# A nanobody meets a Streptomyces colicin D immunity domain

Our starting design is a 118-residue nanobody modelled against a largely helical surface of its target, a colicin D immunity protein domain-containing protein from Streptomyces.

Target: MTLPTPESRLEQATALLSQVIDVVYREGDRRYSAPYLMLQDIRDVLTRQEGGAETALKDAAEMFPMLYSAPRDGFSEFHVTQCDPDQRVEENRKFSAMVDDLRAALYG

Starting design: QWQLVESGGGLVQAGGSLRLSCTASGFPFSDVATGWYRQTAGNEREWVAFIFQSGRTRYADSVKGRFTISRDNAKNTVYLQMNSLKPEDTAVYYCATVDPFDFGHFSWGQGTPVTVSS

A model of the two together, with the target as the first chain:
Amino acid sequence: MTLPTPESRLEQATALLSQVIDVVYREGDRRYSAPYLMLQDIRDVLTRQEGGAETALKDAAEMFPMLYSAPRDGFSEFHVTQCDPDQRVEENRKFSAMVDDLRAALYG
Amino acid sequence: QWQLVESGGGLVQAGGSLRLSCTASGFPFSDVATGWYRQTAGNEREWVAFIFQSGRTRYADSVKGRFTISRDNAKNTVYLQMNSLKPEDTAVYYCATVDPFDFGHFSWGQGTPVTVSS
């Protein structure tokens, strides 16, 4: 599959990252405070675009795995629970897809 | 096998300085991004500073202007220079990097304790 331009990828990544940040924030669980801050730092990297869109994407891609650093940092265990119980499977499917799309936009 | 070893921690008075080191064996730091984290008792690890493969750096707001991360590729070492230390900087400091042989795994050092007394 041919990837879009770096500028287009950056716009997509920034939008997806903002959605991920909103989901984590709405969940409101302090176990994810460190990954929440890391997500905001990644968004700052994409927004500032120091060195241009491609450099920003590369830097963000290098930070992205750090969200999953060590079993105690919490992001690998993140689940949406602040919704109707009947909707939890679908809400977590949507979140997983959102994270997968974000990863694809960063790594290209 | 490869590993990370942190050093340089200790007891220091508020306002003082320490320099932490993280030395890698088995892989070059120039190939990976490296971060410093810290953890206080009963809390999650908190990201402190990050140095990208390119050499770009980023800092948590709580340490900007006081801490500096750097890398010496010849010594295969990443440093954290901590100035104007405050009691709230008291923590165990860890360096961490992406596993160069398994993208989905991180490697952590053993940690180096830092105590800042008032």
């Amino acid at each position: 599959m041919t990837l879009p331009t770096p500028e287009s990828r950056l716009e997509q990544a920034t939008a997806l990252l903002s959605q991920v940040i909103d989901v984590v924030y709405r969940e409101g669980d302090r176990r994810y405070s460190a990954p929440y801050l890391m997500l905001q730092d990644i968004r700052d990297v994409l927004t500032r675009q120091e060195g241009g869109a491609e450099t920003a994407l590369k830097d963000a891609a290098e930070m992205f795995p750090m969200l999953y650093s060590a079993p105690r940092d919490g992001f690998s265990e993140f689940h949406v629970t602040q919704c109707d119980p009947d909707q939890r499977v679908e809400e977590n499917r949507k979140f997983s897809a959102m994270v997968d799309d974000l990863r694809a936009a960063l790594y290209g | 096998q490869w590993q990370l070893v942190e050093s340089g921690g200790g007891l220091v008075q508020a306002g003082g300085s320490l320099r932490l080191s993280c030395t890698a064996s088995g892989f070059p730091f120039s190939d990976v991004a490296t971060g410093w984290y810290r953890q206080t008792a009963g809390n999650e690890r908190e990201w402190v500073a990050f140095i990208f493969q390119s050499g770009r750096t980023r800092y948590a707001d709580s340490v900007k202007g006081r801490f500096t991360i750097s890398r010496d590729n010849a010594k295969n070492t990443v440093y954290l220079q901590m100035n104007s230390l405050k009691p709230e900087d008291t923590a165990v400091y860890y360096c961490a990097t992406v596993d160069p042989f398994d993208f989905g795994h991180f490697s952590w050092g053993q940690g180096t304790p830092v105590t800042v007394s008032s």

Numbering is sequential along each chain and follows no antibody scheme. In the binder's CDR2, F50 and F52 together cover target D59, E62, M63 and M66. Binder R56 forms salt bridges with target E50 and D59, while binder R58 pairs with target D44, near the positive R48. In CDR3, V98 rests against target P65, and F106 against M66 and S69. The binder's framework also makes contact, through Y37, W47 and W108.

However plausible they look, all structures and binding effects here are computed, not measured. Each mutant is made from the best design so far, called the template, and compared with it.

## 1. R58K

Q: I only have budget for mutants predicted to improve binding. Does R58K qualify?

A: It doesn't; predicted binding goes down. The arginine pairs with target D44 and touches V45, whereas the lysine mutant cannot be placed reliably. Positive charge alone is apparently not enough here, and the starting design remains the template.

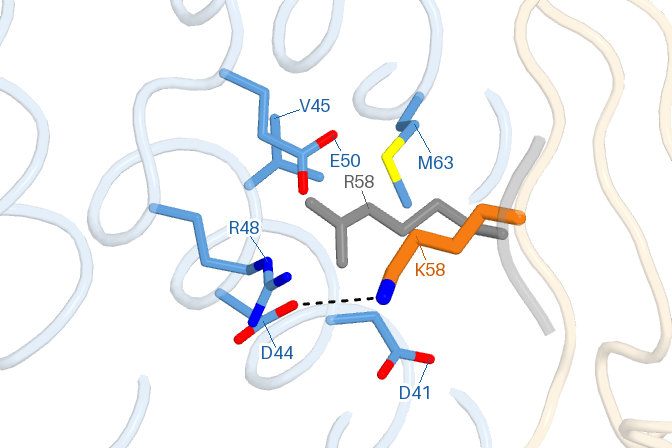
R58K, with the old side chain in gray, the new one in orange, and target residues including D44, V45 and R48 in blue. These views use one predicted model apiece and draw its polar contacts as dashes; some don't hold up in repeat predictions, and the text doesn't count them.

## 2. F52N/R56Y

Q: Is binding lost with F52N/R56Y?

A: Yes, predicted binding declines sharply. In the template, F52 lies across target D59, E62 and M63, and R56 engages target E50 and D59. The mutant has no dependable pose. Losing either the ring at 52 or the charge at 56 could be responsible.

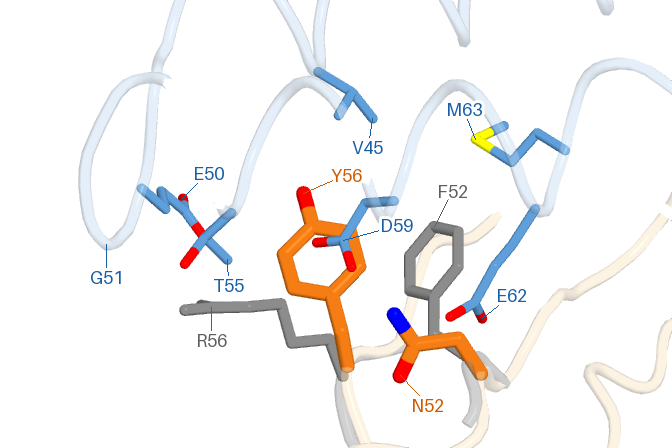
F52N/R56Y laid onto the template's pose, near target E50, D59, E62 and M63.

## 3. F50H/F106N

Q: Does F50H/F106N hurt binding?

A: Yes, it hurts predicted binding. Both binder phenylalanines touch target M66, with F50 also reaching E62 and M63, and F106 reaching S69. More polar side chains probably suit the methionines less well, but the mutant's placement is uncertain and neither replacement can be singled out.

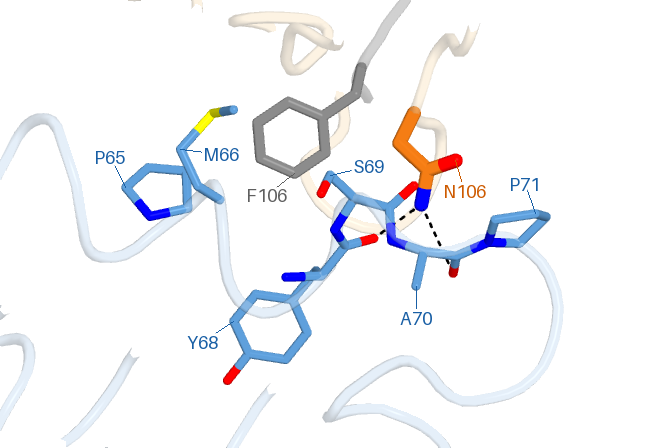
F106N beside target P65, M66 and S69.

## 4. R58Y

Q: What's the binding verdict on R58Y?

A: Favorable: stronger predicted binding. The salt bridge to target D44 gives way to hydrogen bonds with D41 and D44, and the tyrosine lies against both, along with V45, R48 and M63. It plausibly helps by covering more surface while removing a positive charge from beside target R48.

Elsewhere, binder R45 gains a salt bridge to target D73, binder W47 trades target D41 for M66, and binder Y37 leaves M66. R58Y enters the template.

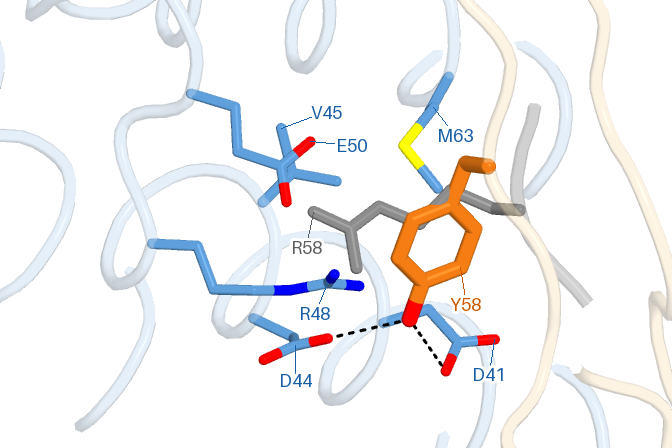
R58Y among target D41, D44, V45, R48 and M63.

## 5. F50R/V98M

Q: Does F50R/V98M gain or lose affinity compared with the template?

A: It loses a great deal of predicted affinity. Binder F50 now sits against target M38, M63 and M66, and binder V98 against target P65 and M66. No convincing pose emerges for the mutant. Placing a charge among methionines is a likely cost, though the longer side chain at 98 may contribute.

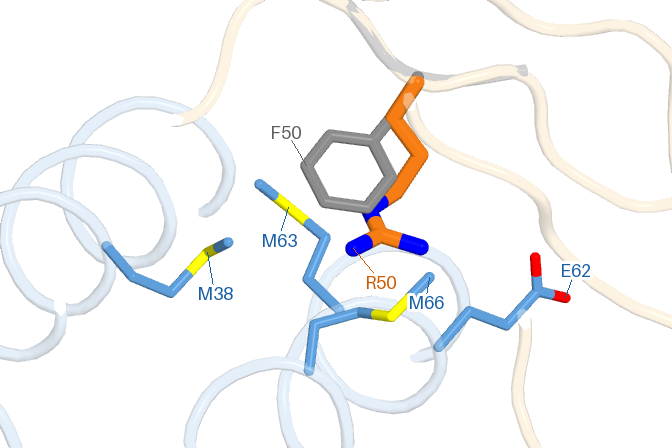
F50R laid onto the template's pose, with target M38, E62, M63 and M66.

## 6. S54N/Y58E

Q: My budget covers only predicted improvements. Does S54N/Y58E qualify?

A: It doesn't; predicted binding falls steeply. Binder S54 only grazes target D59, whereas Y58 hydrogen-bonds to target D41 and D44. A glutamate would probably repel those aspartates, but we have no trustworthy pose to show it, and S54N cannot be cleared.

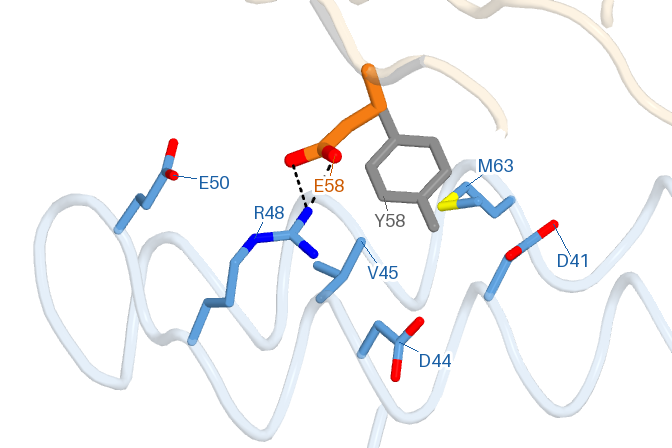
Y58E with target D41, D44, V45 and R48.

## 7. R56Q/T97V

Q: Is binding lost with R56Q/T97V?

A: Yes, computed binding declines greatly. Neutral glutamine cannot keep the salt bridge from binder R56 to target D59, while binder T97 merely brushes target M66. The missing charge is the natural suspect, although the mutant's position is unresolved and the valine may also matter.

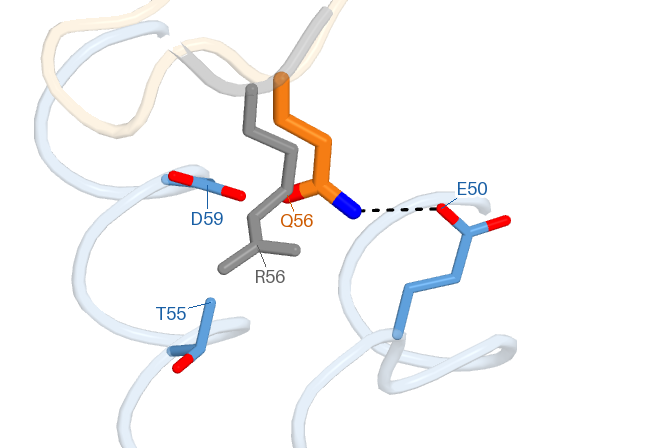
R56Q near target E50, T55 and D59.

## 8. F50D/R56L

Q: Does F50D/R56L hurt the nanobody's binding?

A: Yes, it badly hurts predicted binding. A small acid replaces the ring that meets target M38, M63 and M66, and leucine removes the charge that pairs with target D59. Both look chemically mismatched, though that is an inference, since the mutant does not dock convincingly.

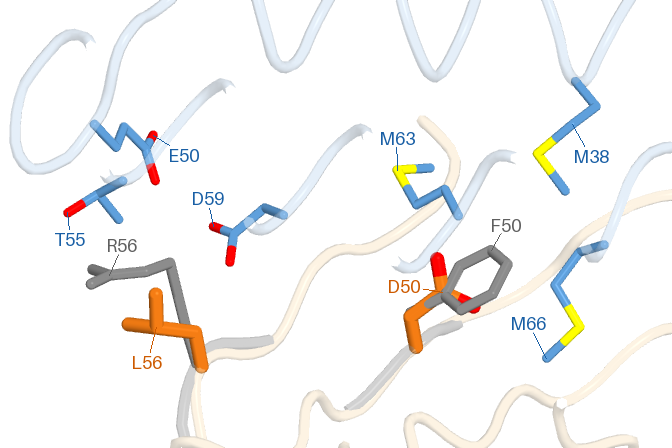
F50D/R56L laid onto the template's pose, with target M38, D59, M63 and M66.

## 9. Q53T/F101Y

Q: What's the verdict on Q53T/F101Y?

A: Favorable: binding is predicted to strengthen. Binder T53 keeps the backbone hydrogen bond to target E62, adds a side-chain hydrogen bond and nestles against that glutamate. Binder F101 has no lasting target contact, but its replacement reaches target Y107. Either gain could explain the result, and both replacements join the template.

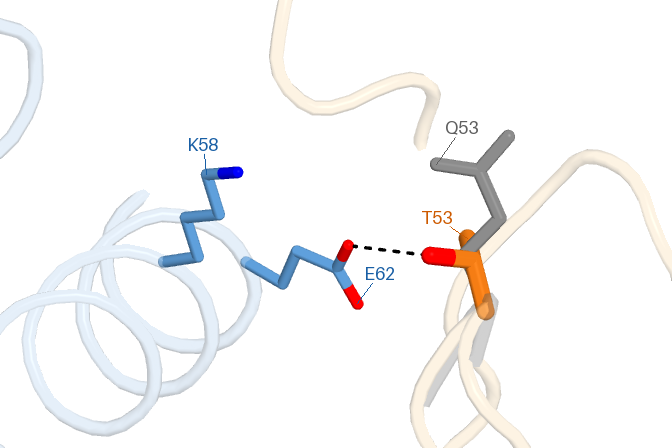
Q53T beside target K58 and E62.

## 10. F29L

Q: Does F29L gain or lose affinity relative to the template?

A: It loses predicted affinity. Neither side chain at this CDR1 position steadily touches the target, yet binder Y37 loses contact with target A70 and P71. The effect may be indirect, but the contacts do not show how. We keep F29.

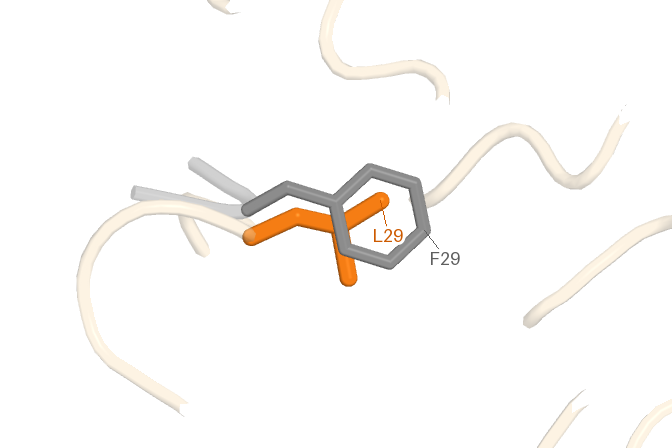
F29L, with no target residue close enough to draw.

## 11. A33I/V98G

Q: I can only pay for mutants expected to bind better. Does A33I/V98G qualify?

A: It qualifies; predicted binding goes up. In CDR1, A33 touches only target E62, while isoleucine extends to M63 and M66 as well. Glycine at binder position 98 gives up the valine's contacts with target P65 and M66. Meanwhile, binder F106 gains target M66, and binder Y58 loses target M63.

The larger hydrophobic side chain at 33 may more than repay the loss at 98, or glycine may let CDR3 settle differently. Both replacements are carried forward.

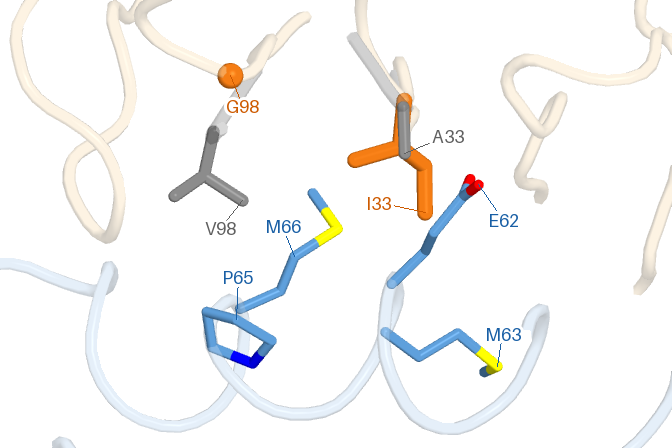
A33I/V98G with target E62, M63, P65 and M66.

## 12. P28A/T57L

Q: Is binding lost with P28A/T57L?

A: No, predicted binding is roughly preserved. Neither binder position holds a steady target contact before or after, even though 57 lies between R56 and Y58. Neighbors in a strand often point opposite ways, which may explain the tolerance. The template stays as it is.

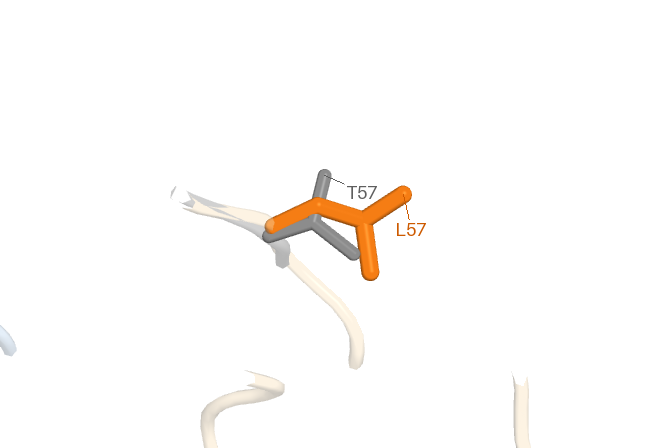
T57L, with no target residue near enough to show.

## 13. R56K/Y58R

Q: Does R56K/Y58R hurt binding?

A: Yes, modelled binding suffers severely. Lysine at binder position 56 retains the salt bridge to target D59 but loses the arginine's contacts with E50 and T55. Arginine at 58 replaces the tyrosine's hydrogen bonds and packing at target D41 and D44 with salt bridges, and still touches V45.

In the framework, W47 shifts from target M66 to D41, Y37 picks up M66, and W108 loses its hydrogen bond to the backbone of target S69. The new salt bridges apparently cannot make up for what is lost.

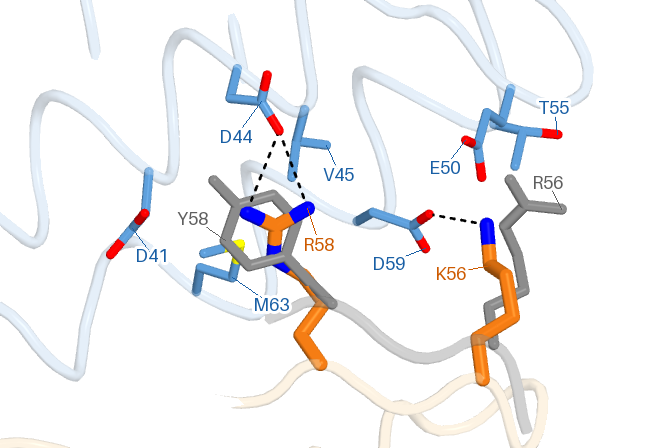
R56K/Y58R with target D41, D44, E50, T55 and D59.

## 14. Y58W

Q: What's the binding verdict on Y58W?

A: Unfavorable: weaker predicted binding. Tryptophan still leans on target D41 and V45 and hydrogen-bonds to D44, but the hydrogen bond to D41 and the packing against D44 disappear. Relieving the close approach of like charges between binder D61 and target D44 does not rescue it. Tyrosine's hydroxyl and smaller ring seem to fit the aspartates better, so Y58 stays.

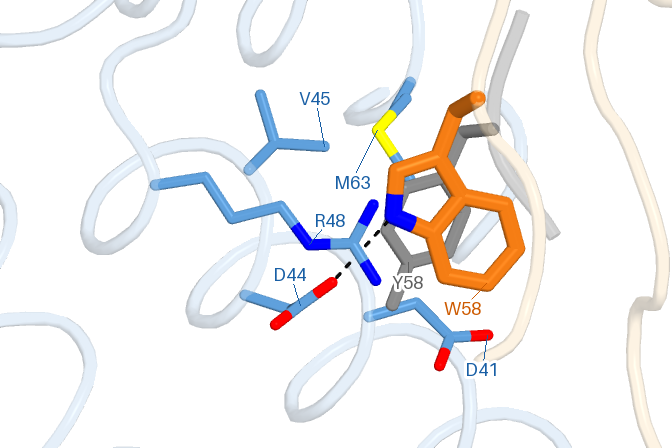
Y58W among target D41, D44, V45 and R48.

## 15. F29L/T57L

Q: Compared with the template, does F29L/T57L gain or lose affinity?

A: Neither; predicted affinity is about the same. Old and new side chains alike make no sustained contact with the target. F29L alone is unfavorable in an earlier template, and the contacts do not explain the difference. Neither replacement is kept.

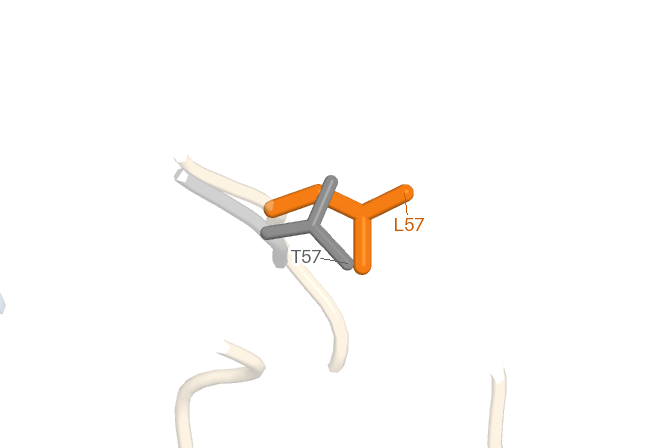
T57L, with no target residue within drawing distance.

## 16. F29L/P100I

Q: With a budget reserved for predicted gains, does F29L/P100I qualify?

A: It doesn't; predicted binding is essentially flat. Binder position 29 remains out of steady contact, while isoleucine at 100 reaches target E62 and P65, which the proline does not. That contact may be worth little, or it may offset a cost of F29L. The template is unchanged.

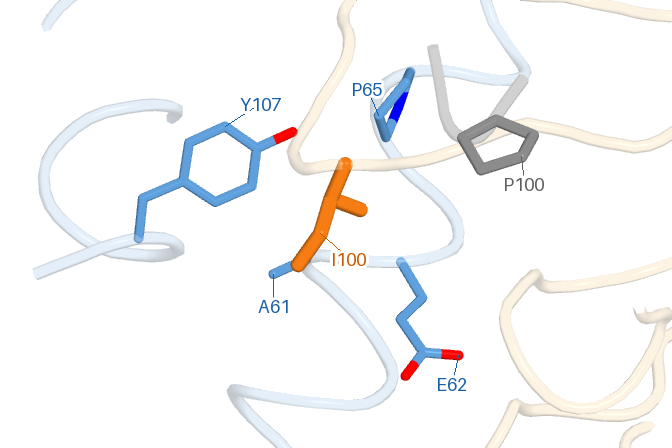
P100I, with the template laid onto the mutant's pose, near target A61, E62, P65 and Y107.

## What this target wants from a binder

The best design is mutant 11, which carries A33I/Q53T/R58Y/V98G/F101Y. It is predicted to bind far better than the start, and its interface is modelled with confidence.

Final design: QWQLVESGGGLVQAGGSLRLSCTASGFPFSDVITGWYRQTAGNEREWVAFIFTSGRTYYADSVKGRFTISRDNAKNTVYLQMNSLKPEDTAVYYCATGDPYDFGHFSWGQGTPVTVSS

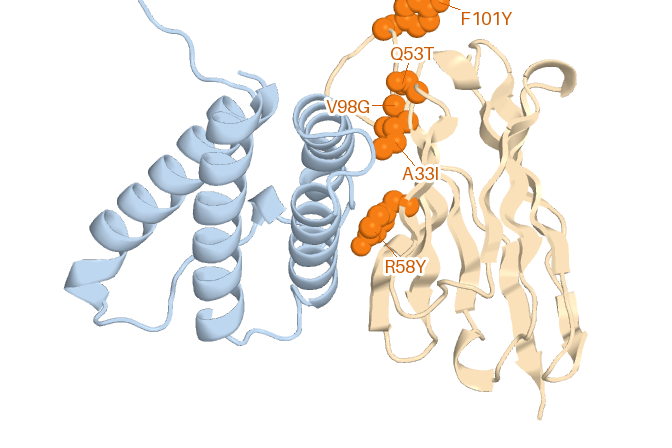
The whole final complex, with the target in pale blue, the binder in pale orange, and side chains that differ from the start as orange spheres.

The predictions favor a hydrophobic cover over target M38, M63 and M66, supplied by binder I33, W47, F50, F52 and F106. Every mutant that makes 50, 52 or 106 polar or charged fares worse, although each carries a second replacement.

Around that patch, the target's acids appear to want different partners. At binder position 56, the predictions favor arginine, which can span target E50 and D59. At 58 they favor tyrosine, which hydrogen-bonds to target D41 and D44 without bringing a charge near R48. This is the best-supported preference, because single replacements isolate it. Binder T53 suits target E62, though it shares its credit with Y101, as I33 does with G98. From the framework, R45 pairs with target D73, and W108 meets target S69 and A70.

The predictions argue against putting charge on the methionine patch, giving up binder R56, or placing a charged residue or tryptophan at 58. Binder positions 28, 29 and 57 make no steady target contact, and the replacements tried there bring no predicted gain.